Q: The target is a YcgL domain-containing protein: MQREEIKTKQAQGASFDTHIIANPANPREWIVLLKKGAGTSFFLVDQQEQVESFADLNGLIEELRLLGIKGAEIHL

The starting nanobody is: QVQLVESGGGLVQAGGSLRLSCAASGFPSIVHRMGWYRQAPGKQRELVAAIILYVITEYADFVEGRFTISRGNAKNTVYLQMNSLSVEDTAVYYCATDDDLVLDHPPDYWGQGTQVTVSS

Here is the predicted structure of the unmutated complex.
Amino acid sequence: MQREEIKTKQAQGASFDTHIIANPANPREWIVLLKKGAGTSFFLVDQQEQVESFADLNGLIEELRLLGIKGAEIHL
Amino acid sequence: QVQLVESGGGLVQAGGSLRLSCAASGFPSIVHRMGWYRQAPGKQRELVAAIILYVITEYADFVEGRFTISRGNAKNTVYLQMNSLSVEDTAVYYCATDDDLVLDHPPDYWGQGTQVTVSS
């Protein structure tokens, strides 16, 4: 799911369980999973529909705040 | 060639246990989500359990703590441990996987299914 879609769905009252996970392809980086109940989940992707990977956790958290996300679970 | 191979189905008495396994091959990397679905005669296929990146687990409400999805030691392998089985759990169980990042559709890849039959 791209950032603009996340913003739109949250403006419509959607709520997500947000998970921050180590990137399996590069374990020093982080990826974001958004869940809405069982069986409904999607990764945060860039404009090229590729999973966005973050090297800086502080930067990742700031991006989540800009999206209006209020909490997340981090999986070390 | 993507291939999903299920095993572990069979006939079991009510209150019994079964362990299903699924191995996915033909993927160049770790699949993002692996899951189990079931279909009883005359019913729609429904989610049972899923695991995302081997970390995040999902269960349907009807599971009620009786089933556990877990990863295997082999790449792209998952298990479904089913305990306290009842006749209502009788169905064909399918392994399914997605390599897609948006899961608003049914899974892209499906196994052939394995029959689970629970007798009273």

A: All structures here, and all verdicts on whether a change helps or harms binding, are computed rather than measured.

Q: Numbering each chain sequentially, what does I56M/L101Y do to the nanobody?

A: I56 in CDR2 rests against target H19, I21 and K35, while L101 in CDR3 touches target F43 and shares a backbone hydrogen bond with it. The variant ranks lower than the starting design, which remains the reference. It has no reliable pose, and neither substitution can be blamed alone.

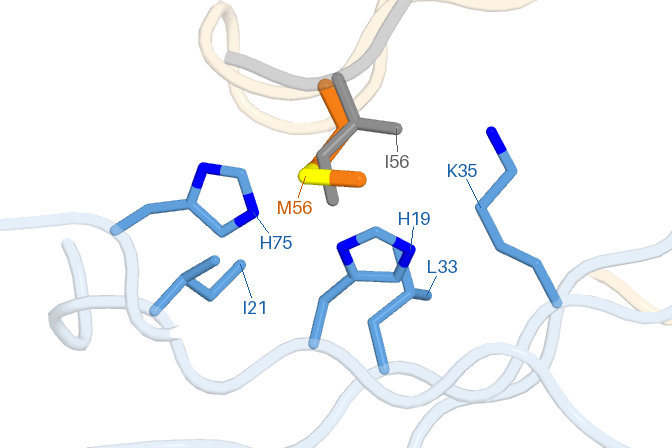
I56M near target H19, I21 and K35, with the old side chain gray, the new one orange and target residues blue. Dashes in these pictures mark polar contacts in a single prediction; some don't hold up in repeat predictions, and the text doesn't count them.

Q: What about E58L?

A: E58 forms a salt bridge with target K35, touches A38 and hydrogen-bonds to the G39 backbone. Predicted binding is reduced. The new contacts are uncertain, but leucine cannot supply either polar interaction, which probably explains the loss.

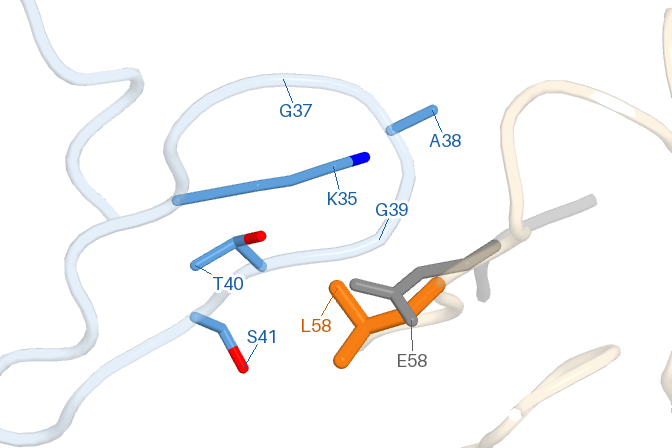
E58L beside target K35, A38 and G39.

Q: And L101M, at the leucine that meets target F43?

A: Predicted binding is essentially unchanged, so the reference stays. Methionine trades the F43 contacts for target V51, while binder I30 and D104 reach target P24 and F42, respectively. These gains may offset the loss.

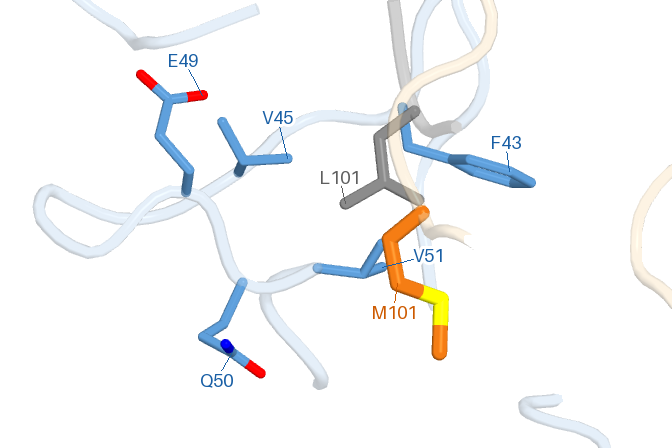
L101M near target F43, V45 and V51.

Q: How does E58W fare?

A: Replacing the glutamate paired with target K35 and G39 by tryptophan is computed to be unfavorable. No dependable pose emerges; the missing charge is a likely cause, perhaps compounded by bulk.

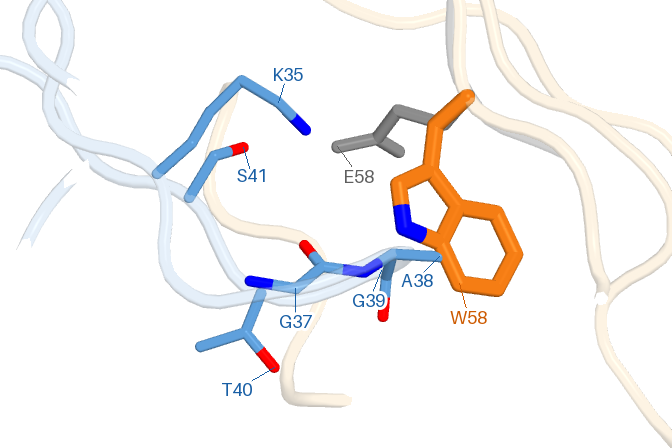
E58W laid onto the earlier design's pose, near target K35, A38 and G39.

Q: What happens with L53Y?

A: L53 leans on target F43. The variant ranks about level and is not kept. Tyrosine retains F43 and adds target P24 and I31, and binder I56 reaches target H75. There seems to be room for a ring, though the extra contacts bring no clear benefit.

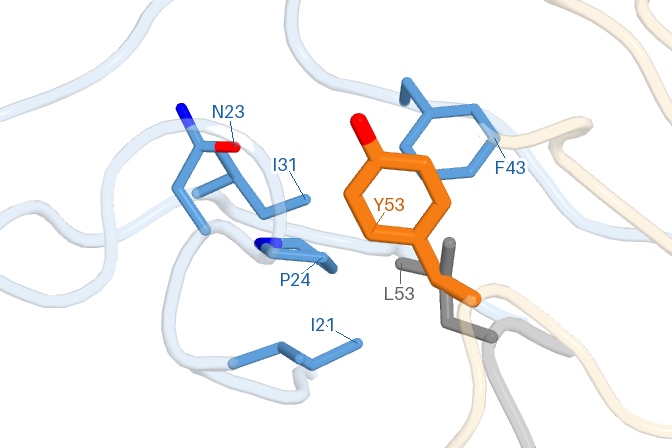
L53Y among target P24, I31 and F43.

Q: And Y54G/I56V?

A: Y54 has no consistent target contact, and I56 touches target H19, I21 and K35. This variant comes out ahead in the prediction and becomes the reference. G54 also lacks a steady partner, while V56 keeps the isoleucine's contacts and adds target L33 and H75. The smaller branched side chain may seat better against these strands, though the glycine could also contribute.

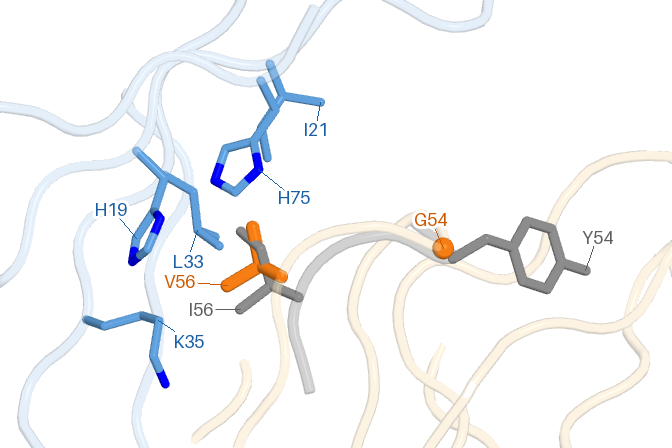
Y54G/I56V with target H19, I21, L33, K35 and H75.

Q: What does V55Y do?

A: V55 lies against target I21 and H75. Tyrosine is inferior by the score. The complex cannot be placed with confidence, but the ring may be too large for this spot.

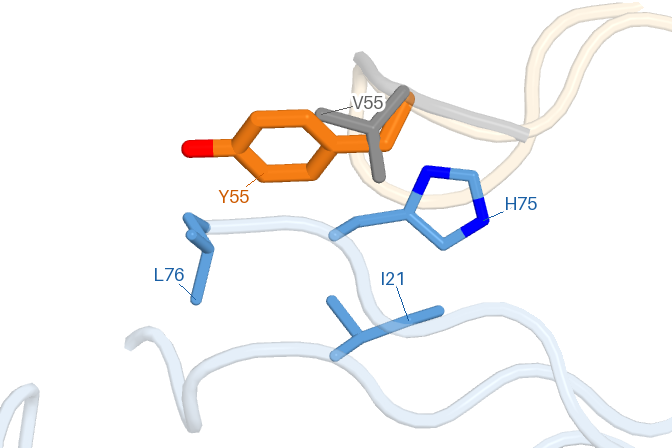
V55Y beside target I21, H75 and L76.

Q: How about T57G?

A: T57 makes no steady contact with the target. The variant ranks lower, without a trustworthy pose. Contacts do not explain this; glycine might loosen the backbone between binder V56 and E58.

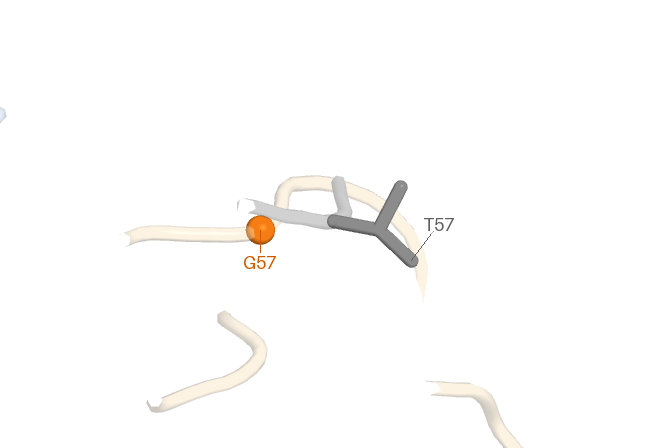
T57G, with no target residue close enough to be drawn.

Q: What comes of V102Q/L103N?

A: V102 touches target F42, and L103 rests on target S41, their backbones hydrogen-bonded. Predicted binding is about the same, and the reference stands. Q102 still meets F42, and N103 keeps the S41 bond and adds one to the target's G39 backbone. Binder L101 loses its bond to target F43, so the changes may cancel.

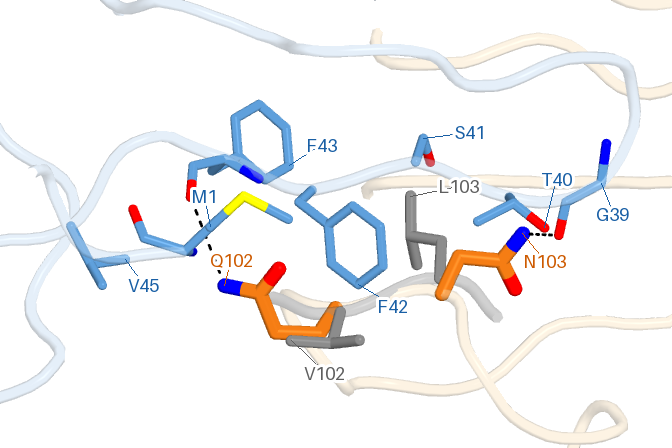
V102Q/L103N near target G39, S41, F42 and F43.

Q: And E58D?

A: In this reference, E58 lies against target K35 in a salt bridge. The substitution is computed to be roughly neutral and is not adopted. Aspartate keeps the bridge and gains target A38 and a bond to the G39 backbone, while packing elsewhere is partly gained and partly lost. Set beside leucine and tryptophan, this suggests that charge matters more than length.

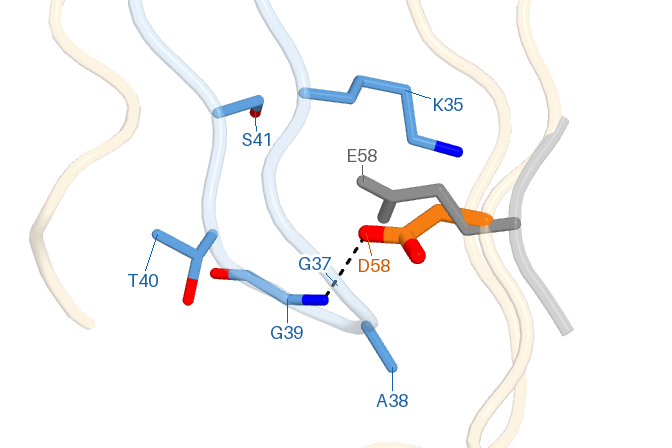
E58D beside target K35, A38 and G39.

Q: What about D99T?

A: D99, in CDR3, has no regular partner on the target. Predicted binding is improved, making this the reference. Threonine has no such partner either, so contacts leave the gain unexplained; an effect on loop shape or charge is possible.

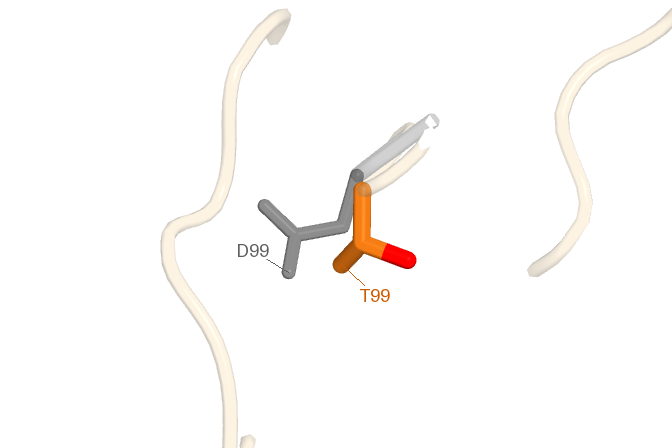
D99T, with no target residue near enough to show.

Q: How does V56Y/V102M compare?

A: V56 nestles among target H19, I21, L33, K35 and H75, and V102 touches target F42. The variant comes out far behind in the prediction, with no credible pose. Tyrosine plausibly overcrowds the site at 56, but its effect cannot be separated from the methionine's.

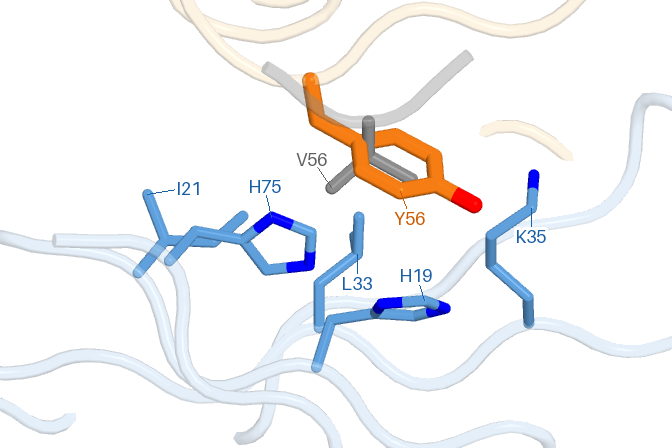
V56Y among target H19, I21, L33, K35 and H75.

Q: And E58T/V102I?

A: Here E58 pairs with target K35 and hydrogen-bonds to S41 and the G39 backbone, while V102 meets target F42. The variant ranks far lower. T58 only grazes target K35, A38 and G39, and I102 scarcely reaches target F43 and E49. Binder T57 gains a backbone bond to target K35, but binder L101 and L103 lose theirs to the target, and binder H32 leaves target F43. Losing the acid probably contributes, though neither substitution is tested alone.

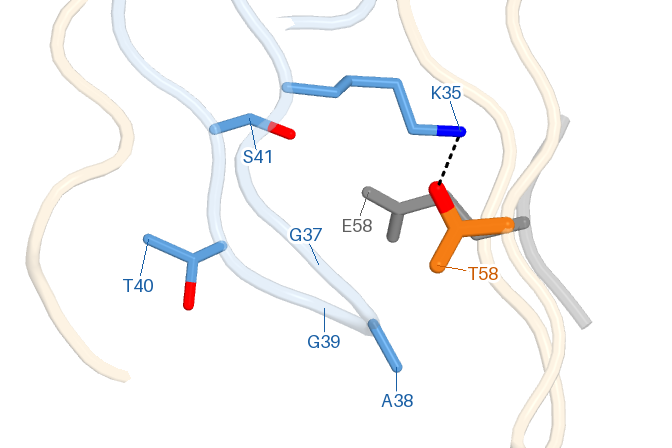
E58T near target K35, A38, G39 and S41.

Q: What does L101Y do by itself?

A: L101 holds target F43 through packing and a backbone hydrogen bond. The substitution is computed to be unfavorable. Tyrosine preserves both and adds target V51, so the contacts do not account for the drop. Since methionine is tolerated, the site may prefer an aliphatic chain to a rigid ring.

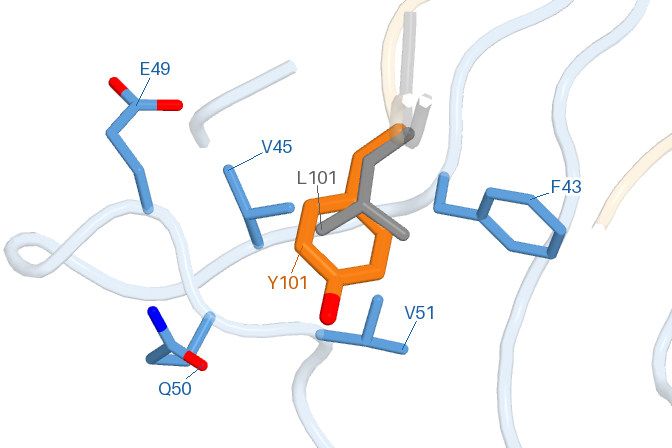
L101Y near target F43, V45 and V51.

Q: How about V102R?

A: V102 sits against target F42. Predicted binding is greatly improved, and the variant becomes the reference. Arginine keeps F42 and forms a salt bridge with E5 on a target helix. Its long chain probably preserves the packing while carrying a positive charge to the acid.

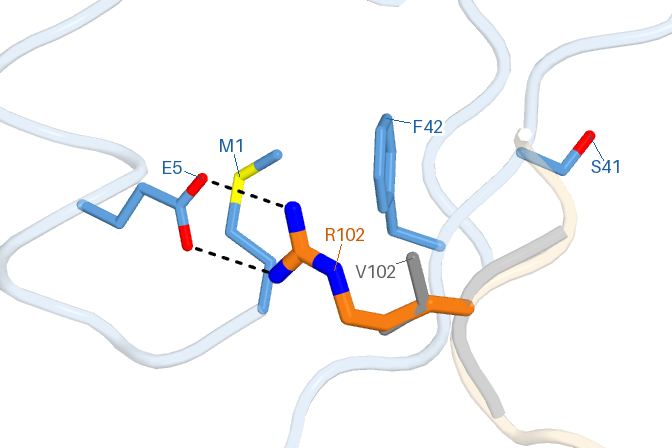
V102R with target E5 and F42.

Q: And L53S/D104W?

A: L53 now touches target I21, P24 and F43, and D104 touches target F42. The variant is far inferior by the score. S53 merely brushes target I21, W104 hydrogen-bonds to the target's G39 backbone, and binder T57 gains a backbone bond to target K35. Binder R33 and E58 lose their bonds to G39, and E58 its salt bridge. Lost hydrophobic packing, displacement by tryptophan, or both could be responsible.

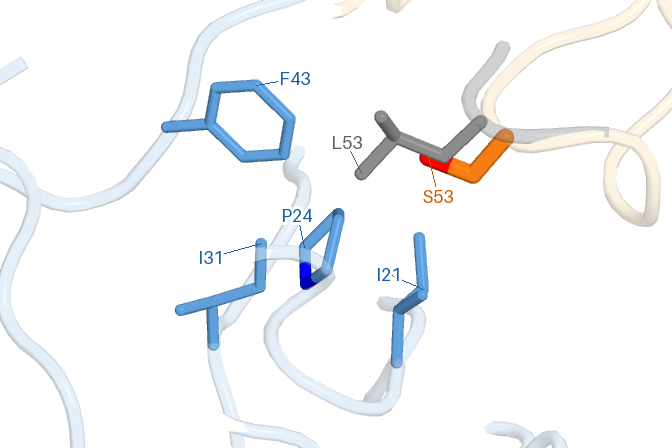
L53S among target I21, P24, I31 and F43.

Q: Which design is best overall?

A: The one carrying Y54G/I56V/D99T/V102R ranks far higher than the start and has a confidently predicted interface. Its sequence is: QVQLVESGGGLVQAGGSLRLSCAASGFPSIVHRMGWYRQAPGKQRELVAAIILGVVTEYADFVEGRFTISRGNAKNTVYLQMNSLSVEDTAVYYCATDTDLRLDHPPDYWGQGTQVTVSS

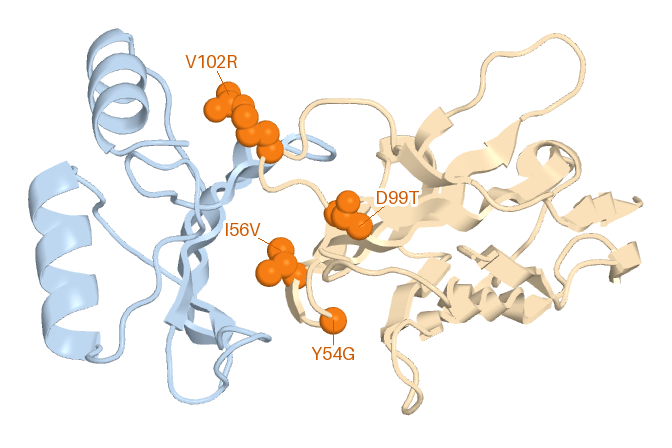
The final complex, with the target pale blue, the binder pale orange and side chains that differ from the start as orange spheres.

Q: What does this target want from a binder?

A: The predictions favor a hydrophobic CDR2 against the target's strands: I52 on target L33, leucine or tyrosine at 53 near target P24 and F43, and compact valines at 55 and 56 by target I21 and H75. In CDR3, they favor L101 and L103 pairing their backbones with target F43 and S41. Two charge pairs complete the modelled interface: an acid at binder 58 for target K35, and arginine at binder 102 for target E5. Threonines at binder 57 and 99 are also preferred, despite lacking steady contacts there.

The predictions disfavor removing the acid at 58, tyrosine at 55 or 101, and glycine at 57. Larger residues at 56, serine at 53 and tryptophan at 104 also look risky, although that evidence comes only from paired substitutions.